Reshaping a minibinder against a putative bacilliredoxin

The surface covered by the binder ran across a pair of the target's strands, the loops beside them and its C-terminal helix, mixing nonpolar and aromatic side chains with charged ones. The target was a putative YphP/YqiW family bacilliredoxin from Chitinophaga dinghuensis, and the binder was a helical protein of 91 residues. All structures and outcomes here came from model predictions, and none from experiment.

Target sequence: MPYSPLLIKPFKDELTSIGVKELLTPEDVDKALDQPGTTLVVVNSVCGCAAGIARPAVRKLLDDESGHKPDRIVTVFAGQELEATARFRQHIADIPPSSPSFALFKDKELIYFIPKHRIESRDANAVASDLLSVFEEYA

Starting binder: HPLTPEEAREKLRRLIRLYIYAFGGRSNSSRRETHRIIRRLREIQSERLSRERSIITLRQLIRELERYGSEEVREILRLARELLRYYESQQ

Co-folded model of the target and the binder:
């Protein structure tokens, strides 16, 4: 186990407490990405920009009352859930590994991606706004 | 050697993913144009565009990306030029 479960629990809870479903196995990843409609994948991590930007951005987009949201939001924890994360990255093998990151799928195809360097250079509001714009475009 | 249809489909999928990676999360002023380009490339991928419109789209993409002098668009340009040749050869 890469990290103590006690160390990781708060970082997972930030997303699970607001309704984001964790993908814990390769099978969880395959099932989630095999769904019709839109799926946002949040690659979670212990990184400071995950804590300060990526996870807060998820809360902001979920709190948005304007209503354009993906059909599902799911997460894998890079550096902790090793097999699930590796399986997710196999689905987007052409994309360099990046954590934290956001990947949006529509009908099993990747349609948007925000890498770590485009998270850490912005703030949570900007990242949430970016994602909300994509949801509206592909609604 | 000339691309097969399957090789062209795989290169287009790779082109779209690299474009998404290179341009996702850029400035707000370019965000809508980025989404428009992704949508048009996916229309080529799903065969919703004619051969002629696919050629026009790829030429426009190449023209836009040639303005960038950066390493991050270099592979996208290579794939786009290869795909353009493929579609031009299809008659």
């Amino acid at each position: 186990m890469p990290y103590s479960p006690l160390l990781i629990k708060p970082f997972k809870d930030e997303l699970t407490s607001i309704g984001v479903k964790e993908l814990l196995t390769p099978e969880d990843v395959d099932k989630a990405l095999d769904q019709p409609g839109t799926t946002l994948v949040v690659v979670n991590s212990v990184c400071g920009c995950a804590a300060g930007i990526a996870r807060p951005a998820v809360r902001k987009l979920l709190d948005d009352e304007s209503g354009h949201k993906p059909d599902r939001i799911v997460t894998v924890f890079a550096g902790q859930e090793l097999e699930a994360t590796a399986r997710f990255r196999q689905h987007i093998a052409d994309i360099p590994p990046s954590s934290p990151s956001f990947a949006l799928f529509k009908d099993k195809e990747l349609i948007y991606f925000i890498p770590k360097h485009r998270i850490e250079s912005r703030d949570a509001n900007a990242v949430a706004s970016d994602l909300l714009s994509v949801f509206e475009e592909y609604a | 050697h000339p691309l097969t249809p399957e090789e062209a489909r795989e290169k287009l999928r790779r082109l779209i993913r690299l474009y998404i990676y290179a341009f996702g999360g850029r400035s707000n002023s370019s965000r809508r144009e980025t989404h428009r380009i992704i949508r048009r490339l996916r229309e080529i991928q799903s065969e919703r565009l004619s051969r002629e419109r696919s050629i026009i789209t790829l030429r426009q993409l190449i023209r836009e990306l040639e303005r960038y002098g950066s390493e991050e668009v270099r592979e996208i340009l290579r794939l786009a030029r290869e795909l353009l040749r493929y579609y031009e050869s299809q008659q």

The binder's first helix lay against target D94 to P96 and L110 to P115. The following loop met target R118 and R122, and the second helix reached target D130 to E137. Each variant was compared with the parent, the best design up to that point. Every swap names a binder residue.

R31H+R39P was computed to be about neutral. R31 had formed a salt bridge with target D130, and R39 with target E137. Histidine rested against target V134 instead, proline made no lasting contact, and binder R42 gained a salt bridge to target E109. The lost pairings may have been dispensable or offset by the new one. The parent stayed.

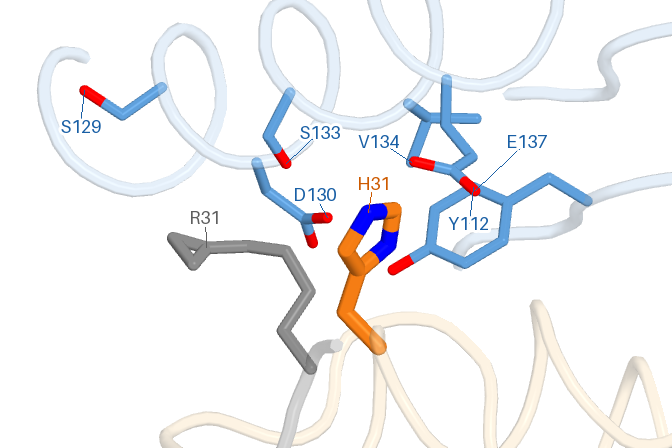
R31H near target D130, S133 and V134, with the old side chain gray, the new one orange and target residues blue. Throughout, dashed lines are the polar contacts of just the one model drawn; only those that persist from model to model count as bonds in the text.

The swap H35L was computed to be favorable. In the second helix, leucine lay against the same target residues as histidine had: Y112, V134 and E137. A nonpolar side chain probably suited the aromatic ring and valine better than a polar imidazole, which is costly to shield from water. This variant became the parent.

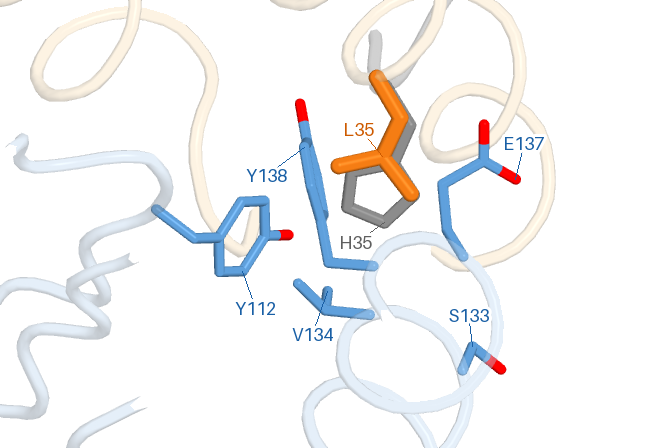
H35L among target Y112, V134 and E137.

For N28A+R42Y, the computed effect was favorable. Alanine gave up the hydrogen bond from N28 to target R122. Farther along the second helix, R42 had only grazed target E109 and I111, whereas tyrosine settled against E109, L110 and I111 and hydrogen-bonded to the L110 backbone. A ring covering the strand offered a plausible explanation, though neither swap was tested alone. Both were carried forward.

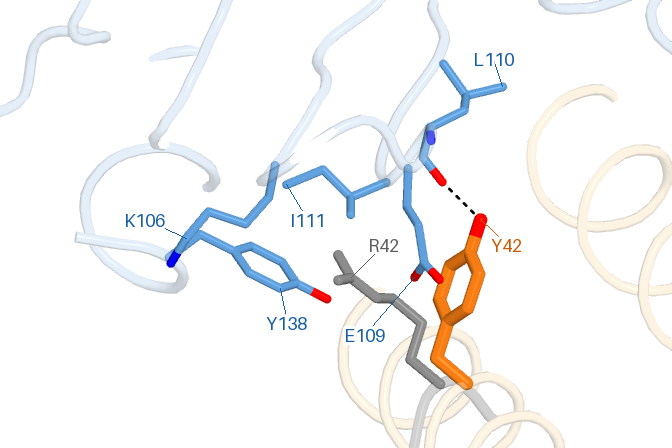
R42Y beside target E109, L110 and I111.

R14Y+Y21E+S27N+R39E was computed to be unfavorable. Position 14 lost its salt bridge to target D94, and glutamate at 21 kept target I95 and F113 but let go of P96, P115 and H117. N27 made no stable contact, while E39 traded the pairing with target E137 for a hydrogen bond to Y138. Several losses could have contributed, and the variant was dropped.

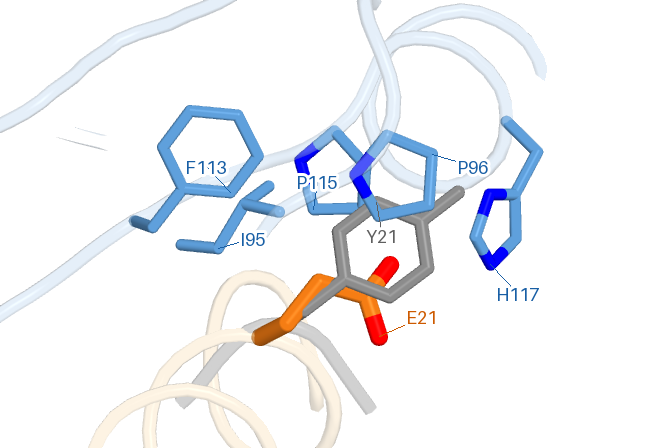
Y21E facing target I95, P96, F113, P115 and H117.

With R13K, the computed result was essentially unchanged. In this parent, the first-helix arginine only brushed target D94, and lysine kept the charge without a persistent contact. There seemed little to lose, and the parent was retained.

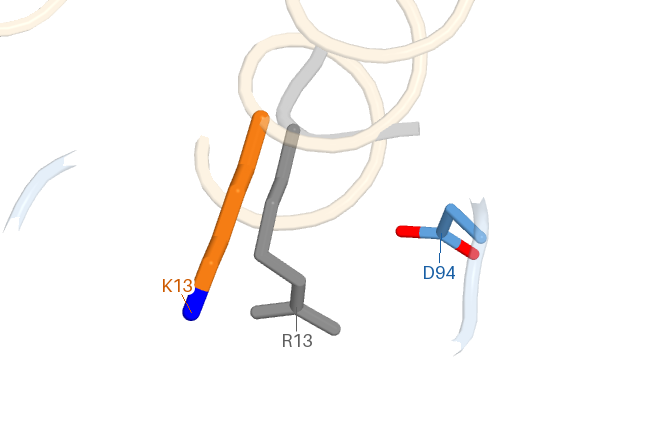
R13K near target D94.

L61Q also came out neutral in the computation. Neither leucine nor glutamine at this third-helix position engaged the target, which fitted the lack of effect. The swap was not kept.

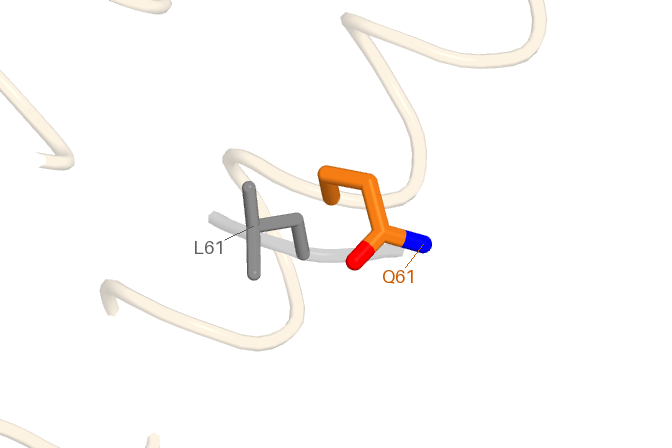
L61Q, with no target residue close enough to be drawn.

A22S made no appreciable computed difference. This first-helix residue hydrogen-bonded to target R118 through its backbone, which serine did equally. The nearby bond from binder G25 to target R122 disappeared without evident cost. Alanine remained.

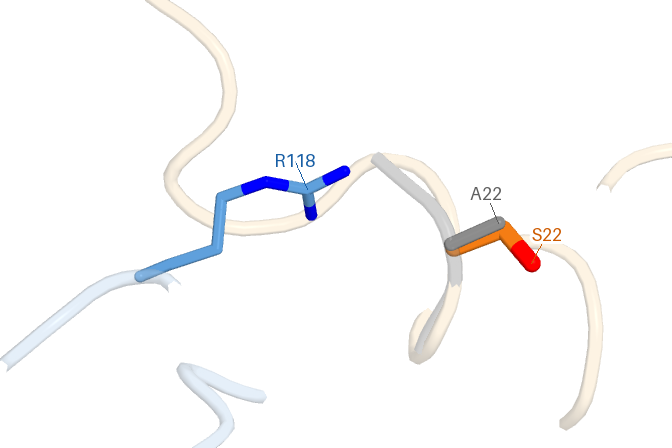
A22S next to target R118.

R14P was computed to be unfavorable. Arginine had lain against target D94 and paired with its charge, whereas proline hardly reached it. Binder R17 picked up a salt bridge to D94, apparently without making up the loss. Proline may also have strained the first helix, and the swap was rejected.

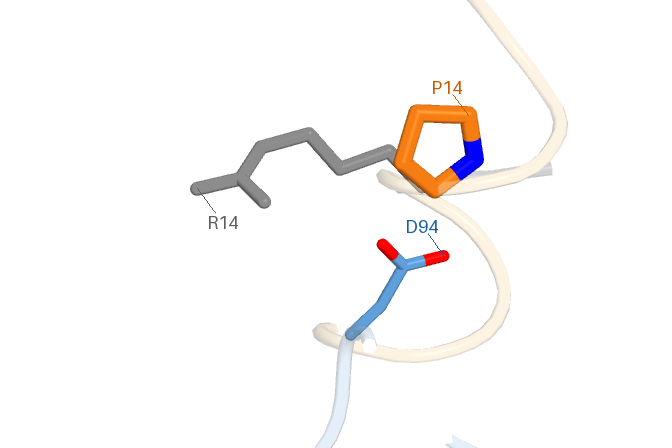
R14P opposite target D94.

The computed effect of R26Q was neutral. This loop arginine had rested on target R118, placing like charges close together. Glutamine kept the contact and removed that pairing, so any repulsion was perhaps weak or screened by water. The parent did not change.

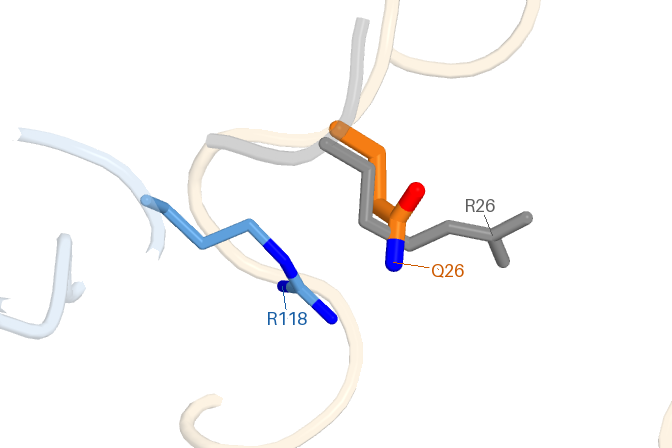
R26Q alongside target R118.

R14W gave an unfavorable computed outcome. Tryptophan still lay against target D94 but could not form a salt bridge, and R17 again took over that pairing. Since a large ring and a proline both fell short, the positive charge at 14 was the likely common factor. R14 stayed.

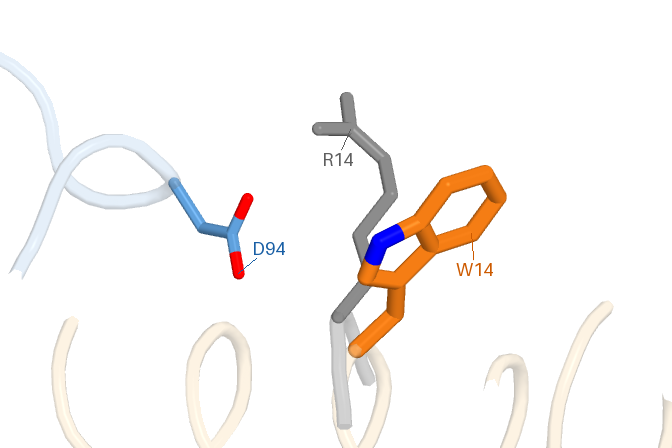
R14W against target D94.

The combination R17K+L18I+G25K+R31N was computed to be unfavorable. K17 lost the hydrogen bond to the backbone of target H91, and position 18 remained marginal. Lysine at 25 leaned on target R118 and forfeited the glycine's backbone bonds to target Y112 and R122, while N31 lost the salt bridge to target D130. Binder I20 also left target F113, and A22 lost its bond to R118. The loop may have needed glycine's flexibility, but no single swap could be blamed. None was kept.

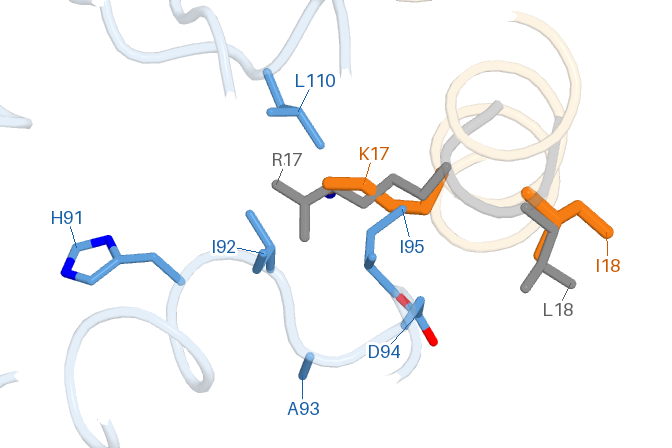
R17K and L18I near target H91, D94, I95 and L110.

Y21K was computed to be strongly unfavorable. From the first helix, tyrosine had spanned target I95, P96, F113, P115 and H117, but lysine reached only I95 and P96. A thin, charged chain seemed a poor substitute for a ring on this largely nonpolar patch, consistent with the earlier variant containing Y21E. Tyrosine was retained.

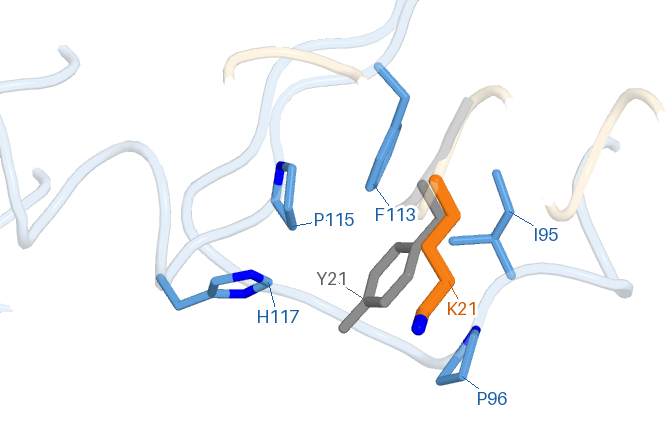
Y21K at the patch formed by target I95, P96, F113, P115 and H117.

For R31Y+R39W, the computation returned an unfavorable result. Y31 still touched target S133 but lost the hydrogen bond to it and the salt bridge to D130. W39 found no steady partner in place of target E137. Because R31H+R39P had been tolerated in an earlier parent, lost charge was probably not the whole story, and bulky rings may have fitted poorly. The variant was discarded.

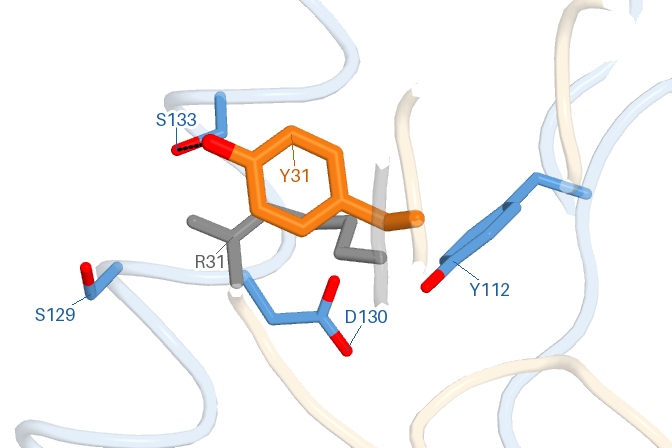
R31Y near target D130 and S133.

R17Q was computed to be favorable. Arginine had touched target D94 and I95 and bonded to the H91 backbone. Glutamine added contact with I92 and bonded instead to the backbone of A93 and D94. Its shorter amide, able to donate and accept hydrogen bonds, appeared to match this loop better. Elsewhere, binder R31 met target Y112 and binder I38 met target I111, while R39 lost its salt bridge to E137. This became the new parent.

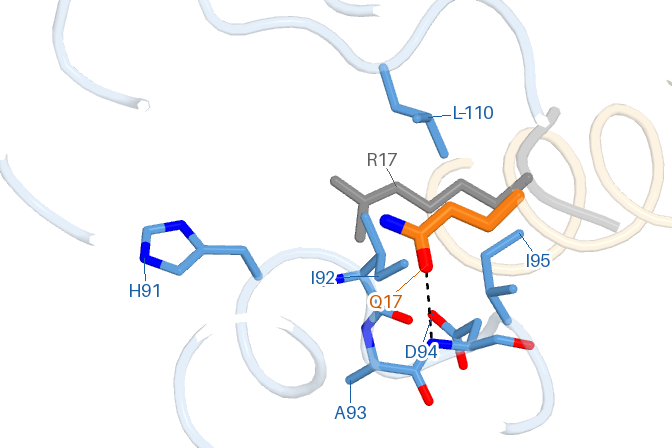
R17Q along the target segment from H91 to I95.

A22L was unfavorable by computation. The backbone bond to target R118 survived and binder Y21 gained one, but binder E72 lost its salt bridge to that arginine. With serine tolerated here, leucine's bulk may have displaced R118, although the contacts did not settle the cause. The swap was dropped.

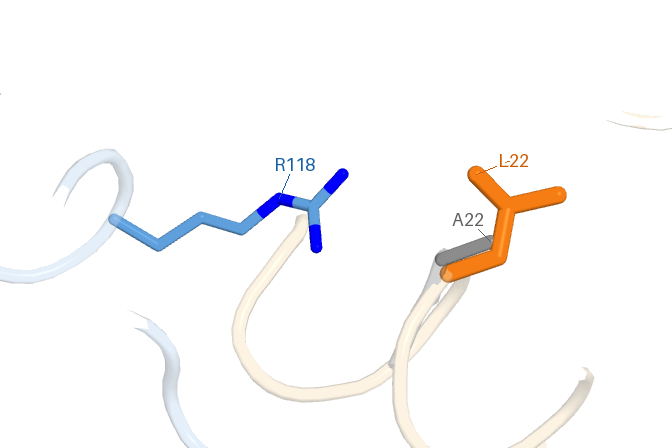
A22L next to target R118.

F23W+R32V+R39A+Y42F was computed to be strongly unfavorable. Positions 23 and 32 had been peripheral and remained so. Alanine at 39 lost contact with target Y138, and phenylalanine at 42, lacking the hydroxyl, lost the hydrogen bond to the target L110 backbone. Binder Q17 also lost its bond to target A93, and binder I38 left target I111. The combined losses suggested a loosened interface, and the parent stood.

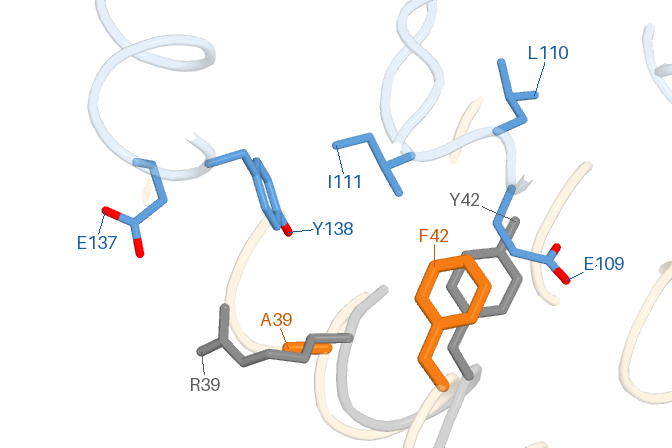
Y42F and R39A near target E109, L110, I111 and Y138.

The computed outcome of P2I+R13K+I38V+E72H was favorable. Position 2 stayed clear of the target, and valine at 38 kept the contact with target I111. K13 gave up a salt bridge that R13 made to target D94 in this parent, and H72 gave up the one to target R118. Meanwhile binder T34 gained target Y112 and binder L35 gained target I111. The smaller valine may have let the second helix sit closer, but no swap was isolated as the cause. All were carried forward.

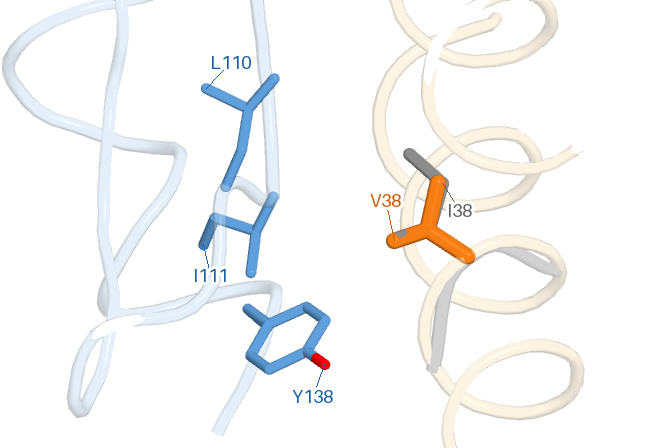
I38V beside target I111.

R14H+R39E was computed to be strongly unfavorable. The parent's R14 had paired with target D94, and its R39 had rested on target Y138 and bonded to its backbone. The variant had no reliably predicted placement, so its contacts could not be read. Removing positive charge near D94 and adding negative charge near the target's acidic C-terminal end were plausible causes. It was rejected.

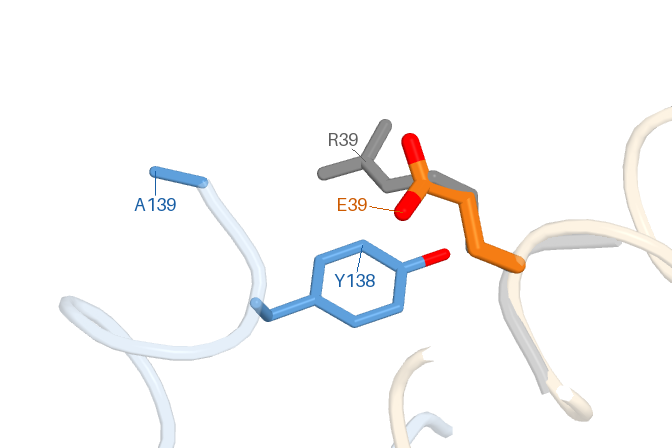
R39E laid onto the parent's pose, near target Y138 and A139.

The best design overall carried P2I+R13K+Q17 in place of R17, together with N28A+H35L+I38V+R42Y+E72H. It was computed to be far more favorable than the start, with a confidently predicted interface.

Final binder: HILTPEEAREKLKRLIQLYIYAFGGRSASSRRETLRIVRRLYEIQSERLSRERSIITLRQLIRELERYGSEHVREILRLARELLRYYESQQ

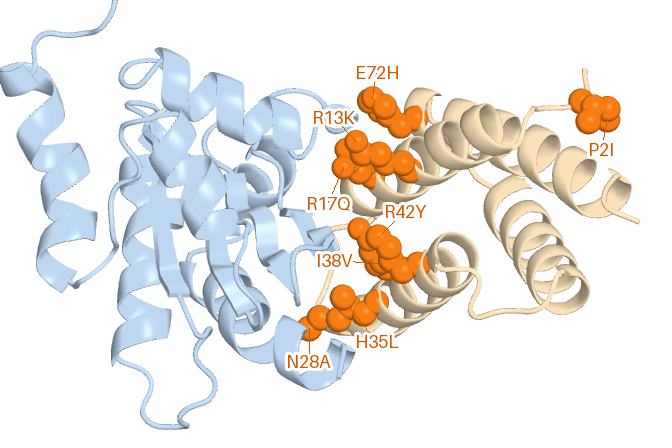
The final complex, with the target pale blue, the binder pale orange and side chains that differ from the start as orange spheres.

On the binder's first helix, the predictions favored arginine at 14 for target D94, glutamine at 17 for the adjoining loop backbone, and tyrosine at 21 over target I95, P96, F113 and P115. Binder I20, never varied, covered target L110 to F113. A small residue suited position 22, and glycines at 24 and 25 supplied backbone bonds to target R118, Y112 and R122.

On the second helix, the predictions favored leucine at 35 against target Y112 and V134. With less direct evidence, they supported valine at 38 on target I111, tyrosine at 42 bonded to target L110, and arginines at 31 and 39 near target D130 and Y138. They argued against a charged residue at 21, loss of the arginine at 14 and bulk at 22. Lysine at 25, glutamate at 39 and large rings at 31 and 39 also looked worth avoiding, though these appeared only in combinations.